An exposed phenylalanine, on a loop beside an asparagine, lay at the center of the site that an antibody Fv was modelled to cover. The target was a member of the acidic leucine-rich nuclear phosphoprotein 32 family. All structures and binding effects described here were computed and would need confirming by experiment.

Target sequence: LTLRKKIHVKIKIRDGKYVRELVLDNCKSNDGKIEGLTAEFVNLEFLSLINVGLISVSNLPKLPKLKKLELSDNRICGGLDMLAEKLPNLTHLNLSGNKLKDISTLEPLKKLECLKSLDLFNCEVTNLNDYRESVFKLLPQLTYLDGYDREDREAPDSDAEVDGVDEEEEDEGE

Starting Fv: VH: QITLKESGPTLVKPTQTLTLTCTVSGFSLKEYGVNWIRQPPGKALEWLGVIYYSHRKHYNAAFMSRLTITKDNSKNQVVLTMNNMDPVDTATYYCARNAGHGSFIGLDYWGQGTLVTVSS VL: DIQMTQSPSSLSASVGDRVTITCKASQDISDRLAWYQQKPGKAPKLLIYDADRLDTGVPDRFSGSGYGTDFTFTISSLQPEDIATYFCQQGYGRSLTFGQGTKLEIK

Modelled complex:
Amino acid sequence: LTLRKKIHVKIKIRDGKYVRELVLDNCKSNDGKIEGLTAEFVNLEFLSLINVGLISVSNLPKLPKLKKLELSDNRICGGLDMLAEKLPNLTHLNLSGNKLKDISTLEPLKKLECLKSLDLFNCEVTNLNDYRESVFKLLPQLTYLDGYDREDREAPDSDAEVDGVDEEEEDEGE
Amino acid sequence: QITLKESGPTLVKPTQTLTLTCTVSGFSLKEYGVNWIRQPPGKALEWLGVIYYSHRKHYNAAFMSRLTITKDNSKNQVVLTMNNMDPVDTATYYCARNAGHGSFIGLDYWGQGTLVTVSS
Amino acid sequence: DIQMTQSPSSLSASVGDRVTITCKASQDISDRLAWYQQKPGKAPKLLIYDADRLDTGVPDRFSGSGYGTDFTFTISSLQPEDIATYFCQQGYGRSLTFGQGTKLEIK
């Protein structure tokens, strides 16, 4: 039994430069693209865009302090090269539930030199033979893939912020 | 040859906890996920939950308050624990393998099932 | 949880007939749908995955189609050994729910 810890973000957008965490989950994107997110968010450390219908991340502004990016349950099938250019200090990337099919579509992630944790759960690429070995070979900087390291050890709780802990030993393999 | 086999008690009293073990062979739990499904006599299949290769778990919302799935990769075992059993939980319980590793494709291999009766 | 509504609930047809069963999802599930055949007293058997792909060894009289919310399973020429209950299952969400099943009988 594993507990999953989440970052719980209460977003009050005031001036973009004061925002450190922005959650836009379940909002509708326009034509599958990010719009309205500007470079004014210079201090943004966490961005969540879960289930917004994204096809492309090409409209990302430079977010130099961004550490964690949640892109789960979208329609992204590639075009990840912009992530390294725009998000040079990214450490955690969640692409679970997207349309990534081939190891080759992950090649641009090599340039994310600070990348520590990658989640590709529920993407077709996870069904390839030798998937874990291939991803760790491609991304030697990576410590955790889908919540576990090369030795099948769960990522520590310190990689997630949790304000509540259930009494159960929980289902979150972690 | 890929096999899954459910084992555990066939009779349980109301309020007791059911524990079933799925023993697998011919494939690795480090690569494939295992699902639990039940079927009350004469009724539809009811998906209970899954544990994936990465220990990630998902449960049917109707059961998640009393359902736990765990595994031991070295023993080739996946364990279902279901608390507070009731006569309506009488069903044949199956374990089944997802054909994909980290994404659902379909349940390509099933155990033969074990009937669990809950009665006072 | 995503609900799967299967119709009809039961169906009677003659050998050689074309049989069609439908499943409707409560939300868009892309092509992440599987079809199963279950004969009395047996575990289900996977027939179709990804909505339209036949599993290994499944006769080509079985087929599937659909995308999004509306899915169809077809037996092009019903055979006596096709007596069974048929289930769909969605694999899009975190919950992997089944339809309620269609019992198929031969006249």

Residues are numbered sequentially along each chain, rather than by an antibody scheme. In the starting model, which served as the first lead, VH Y52, R56 and H58 of CDR-H2 gathered around the phenylalanine, target F121. CDR-H3 lay against target N122, T126 and N127, and VL R32 also reached target N122.

The first variant, VH G102->Y/S103->N, changed two neighbors in CDR-H3. The glycine had formed a main-chain hydrogen bond with the backbone of target N122, the serine had rested against that residue, and both had bonded through their backbones to target T126 and N127. Predicted binding was weaker. No reliable complex emerged, and the loss could not be traced to either mutation.

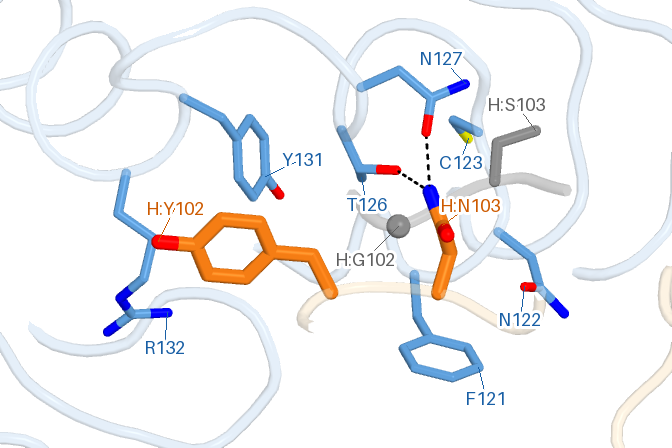
VH G102->Y/S103->N near target F121, N122, T126 and N127, with old side chains in gray, new ones in orange and target residues in blue. Dashes in these pictures mark polar contacts in a single prediction; a bond that most other predictions lack is treated as absent in the text.

VH Y52->W/S103->I replaced the tyrosine lying against target F121 and the serine beside target N122. The pair underperformed the starting design in silico. The Fv could not be placed with confidence, and either larger side chain might have been responsible.

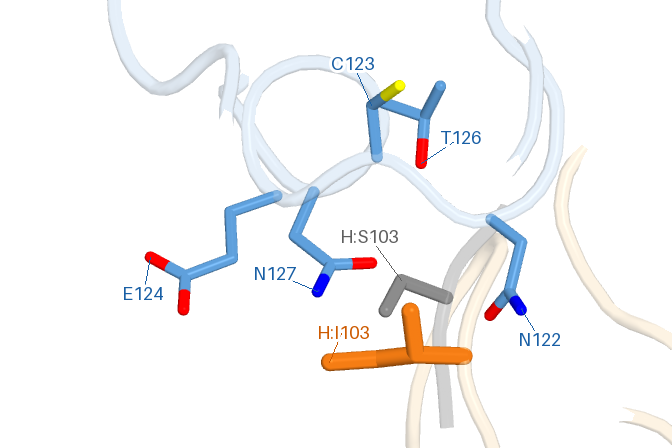
VH S103->I beside target N122, C123, T126 and N127.

In VH Y59->L/G102->Q, a CDR-H2 tyrosine that only grazed target D171 was exchanged along with the glycine bonded to target N122, T126 and N127. Computed binding went down, and the model gave no dependable arrangement. The glycine's closer involvement made its replacement the likelier cause, although the two effects were not separated.

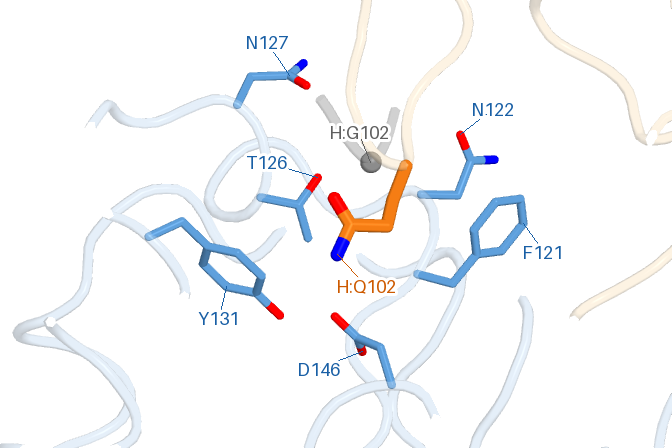
VH G102->Q among target F121, N122, T126 and D146.

VH H55->G/G102->Y removed a histidine side chain that leaned on target Y148 and again placed tyrosine at the glycine next to target N122. This combination was expected to reduce affinity. Without a trustworthy complex, lost histidine packing and crowding by the tyrosine both remained possible explanations.

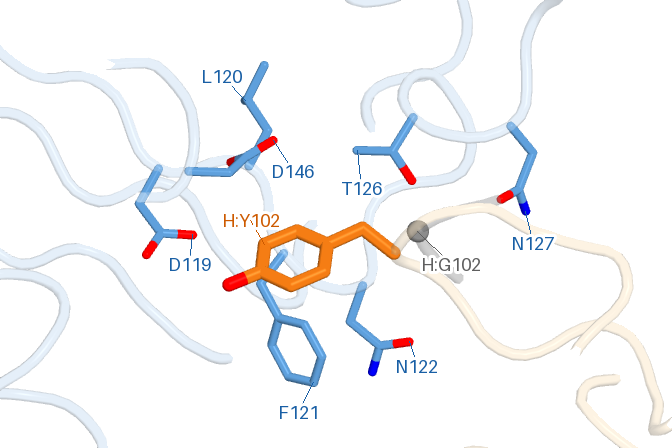
VH G102->Y with target D119, F121, N122 and D146.

Next came VH R56->K/H101->G. The arginine had formed a salt bridge with target D119 and contacted F121, while the histidine had lain across target T126 and N127. The variant was predicted to weaken binding, so the starting design remained the current lead. Its contacts were uncertain, but lysine lacks arginine's flat guanidinium group and glycine offers no side chain, so both mutations may have cost packing.

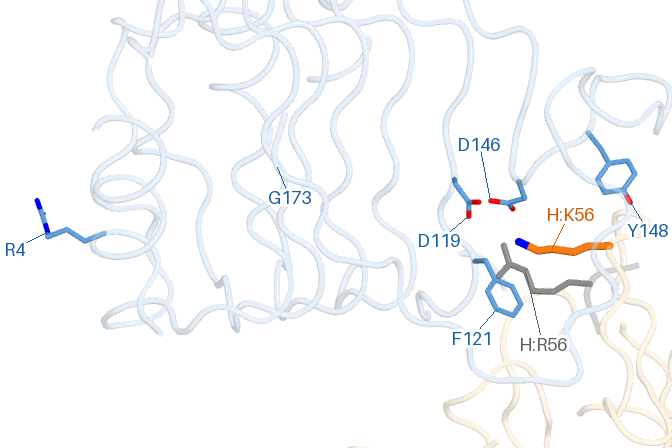
VH R56->K near target D119, F121, D146 and Y148.

The single mutation VH G102->L altered the glycine whose backbone had engaged target N122, T126 and N127. Computed binding went up, and this variant became the current lead. Leucine nestled against target F121, T126 and D146 while keeping the backbone bonds to N122 and N127. The Fv shifted, bringing VH F104 and VL Y92 into backbone hydrogen bonds with target N122 and VL R32 against that residue, although VH Y53 lost its bond to target D146. Leucine probably filled space that glycine had left empty, burying nonpolar surface beside the target's aromatic ring.

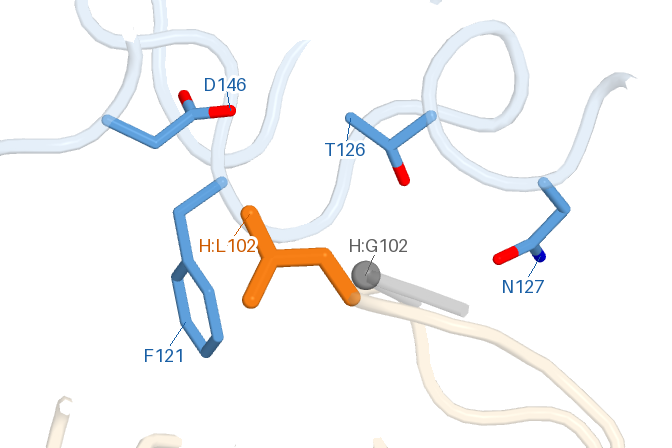
VH G102->L amid target F121, T126, N127 and D146.

VH L102->D then put aspartate in place of the leucine touching target F121, T126 and D146. Predicted binding was far weaker than that of the current lead. No credible complex was obtained, but chemistry suggested a cause. Although similarly branched, aspartate would bring a charge that is costly to bury up against target F121 and the likewise negative D146.

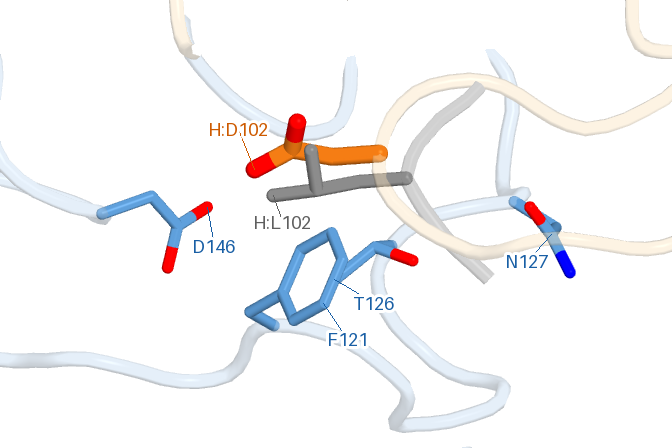
VH L102->D amid target F121, T126, N127 and D146.

In CDR-L3, VL G91->Y added a ring where glycine had made only glancing contact with target N122. The mutation was expected to reduce affinity sharply, and it left the Fv without a well-defined placement. Lost contacts hardly explained this. Tyrosine may have crowded neighboring antibody loops or disfavored a backbone shape that glycine allowed.

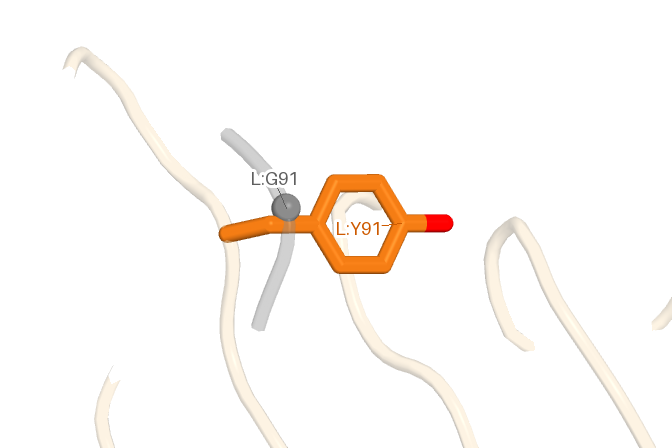
VL G91->Y, with no target residue near enough to be drawn.

VH L102->Y/VL G91->A changed both the leucine seated against target F121, T126 and D146 and the glycine at the edge of target N122. This variant greatly underperformed the current lead in silico and yielded no reliable contacts. A rigid tyrosine might not have fitted where leucine did, but even alanine might have been too much at VL 91.

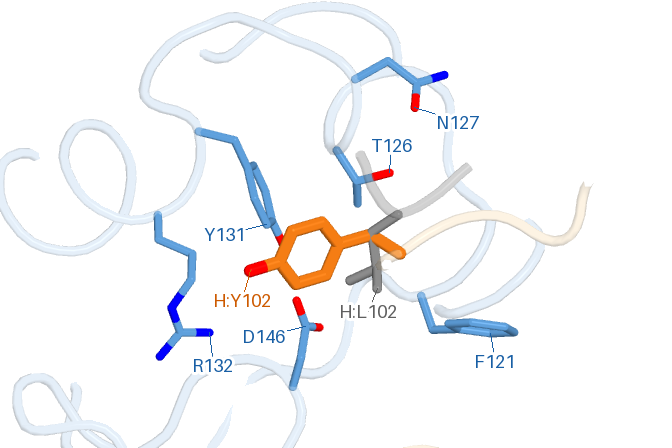
VH L102->Y near target F121, T126, Y131 and D146.

VH Y52->W was now made alone, replacing the tyrosine against target F121 in the leucine-bearing lead. It was predicted to strengthen binding and was carried forward. Tryptophan still lay on target F121, and as the Fv repositioned, VH F104 joined it there. VL R32 gained a hydrogen bond to the backbone of target G97, the VL G91 backbone bonded to target N122, and VL D50 moved away from the like-charged target E124. Backbone bonds from VH L102 and S103 to target N127 were lost.

The broader ring probably favored a snugger enclosure of target F121. Its earlier result alongside VH S103->I may therefore have reflected the isoleucine, or the absence of leucine at VH 102.

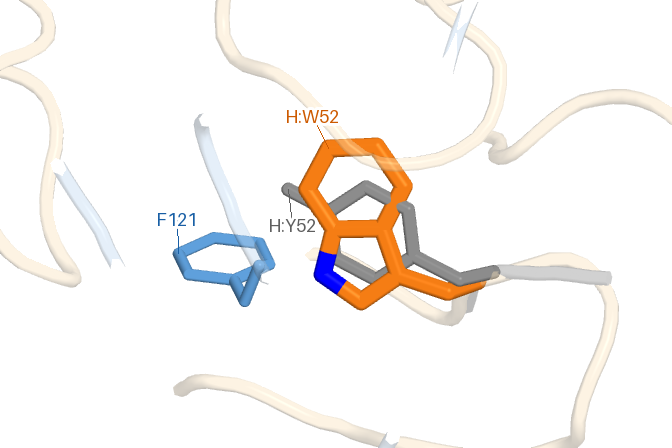
VH Y52->W beside target F121.

In CDR-L1, VL S30->F replaced a serine that hydrogen-bonded to target K99. Computed binding went down relative to the current lead. The phenylalanine settled against target R75 in a shifted complex, where VH H55 also gained contact with target Y148. The added packing apparently did not compensate for the lost polar bond and the altered fit.

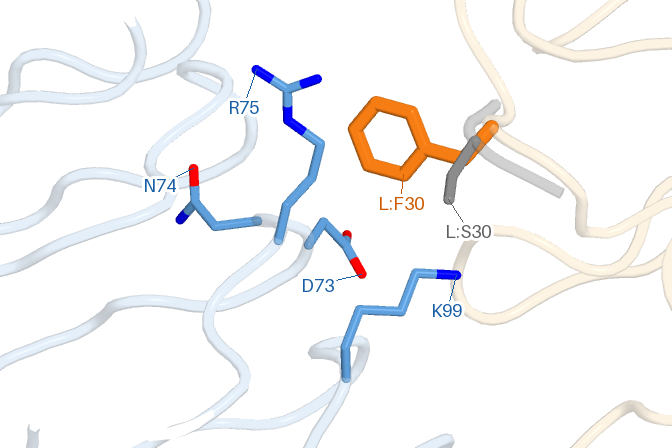
VL S30->F near target D73, N74, R75 and K99.

VH S54->A/L102->D altered a CDR-H2 serine that touched target Y148 and bonded to it through the main chain, together with the leucine against target F121, T126 and D146. Predicted binding was much weaker, and the geometry of the complex was unresolved. Aspartate alone had already caused a large loss in an earlier lead, so its charge probably dominated, leaving the alanine's effect unknown.

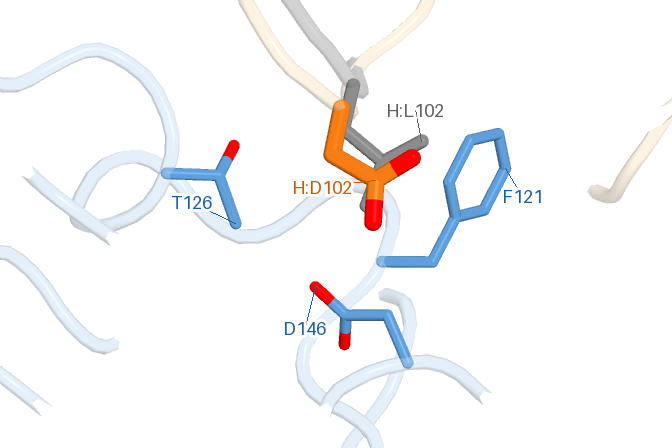
VH L102->D beside target F121, T126 and D146.

VH K57->R exchanged a CDR-H2 lysine that had no consistent contact with the target. Predicted binding was essentially unchanged, and the lysine was kept. Arginine found no lasting partner either, as might be expected of a charge-preserving swap outside the contact surface.

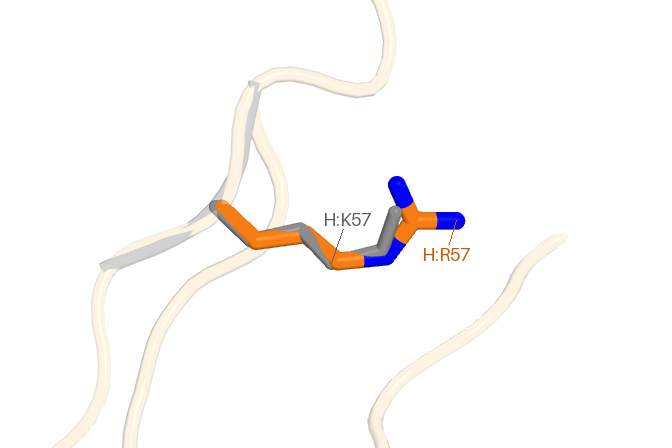
VH K57->R, with no target residue close enough to be shown.

VH S103->Q/VL Y92->A changed both chains. The serine had rested on target N122 and bonded to T126 and the C123 backbone, while the CDR-L3 tyrosine had touched and hydrogen-bonded to target N51 and D73. The pair was expected to enhance affinity and became the current lead. Glutamine stayed against target N122 and bonded to N127, alanine only brushed N122, and VL R32 settled onto target G97. Glutamine's longer reach may have helped, or removing the ring may have eased the fit of VL, but neither mutation was tested alone.

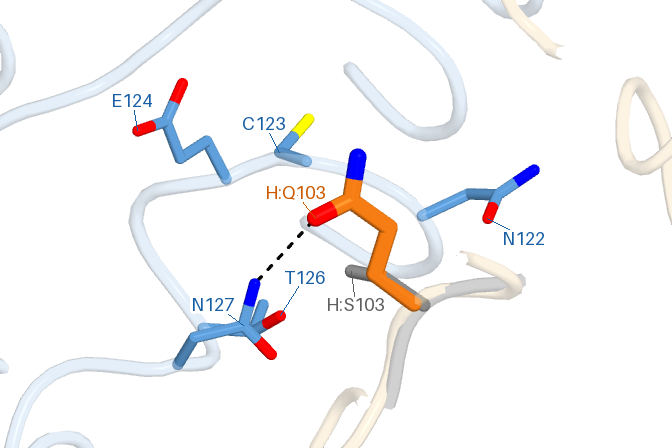
VH S103->Q among target N122, C123, E124, T126 and N127.

The best design overall carried VH Y52->W/G102->L/S103->Q and VL Y92->A. It far outperformed the starting Fv in silico, with a confidently modelled interface.

Final Fv: VH: QITLKESGPTLVKPTQTLTLTCTVSGFSLKEYGVNWIRQPPGKALEWLGVIWYSHRKHYNAAFMSRLTITKDNSKNQVVLTMNNMDPVDTATYYCARNAGHLQFIGLDYWGQGTLVTVSS VL: DIQMTQSPSSLSASVGDRVTITCKASQDISDRLAWYQQKPGKAPKLLIYDADRLDTGVPDRFSGSGYGTDFTFTISSLQPEDIATYFCQQGAGRSLTFGQGTKLEIK

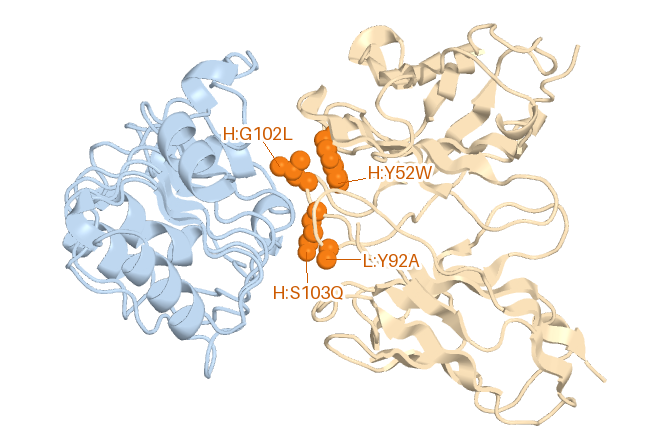
The final complex, with the target in pale blue, the Fv in pale orange and side chains that differ from the start as orange spheres.

Taken together, the predictions favored enclosing target F121 with tryptophan at VH 52 and leucine at VH 102, supported by VH H58 and F104. Polar contacts surrounded this core: VH R56 paired with target D119, both CDR3 backbones bonded to target N122, and VL D28 and D31 met target R75 and K99. The predictions also favored keeping glycine at VL 91 and a small polar residue at VL 30, and combining glutamine at VH 103 with alanine at VL 92. They argued against a negative charge at VH 102 and aromatic rings at VL 30 or 91, and less certainly against tyrosine at VH 102, which was tested only alongside other mutations.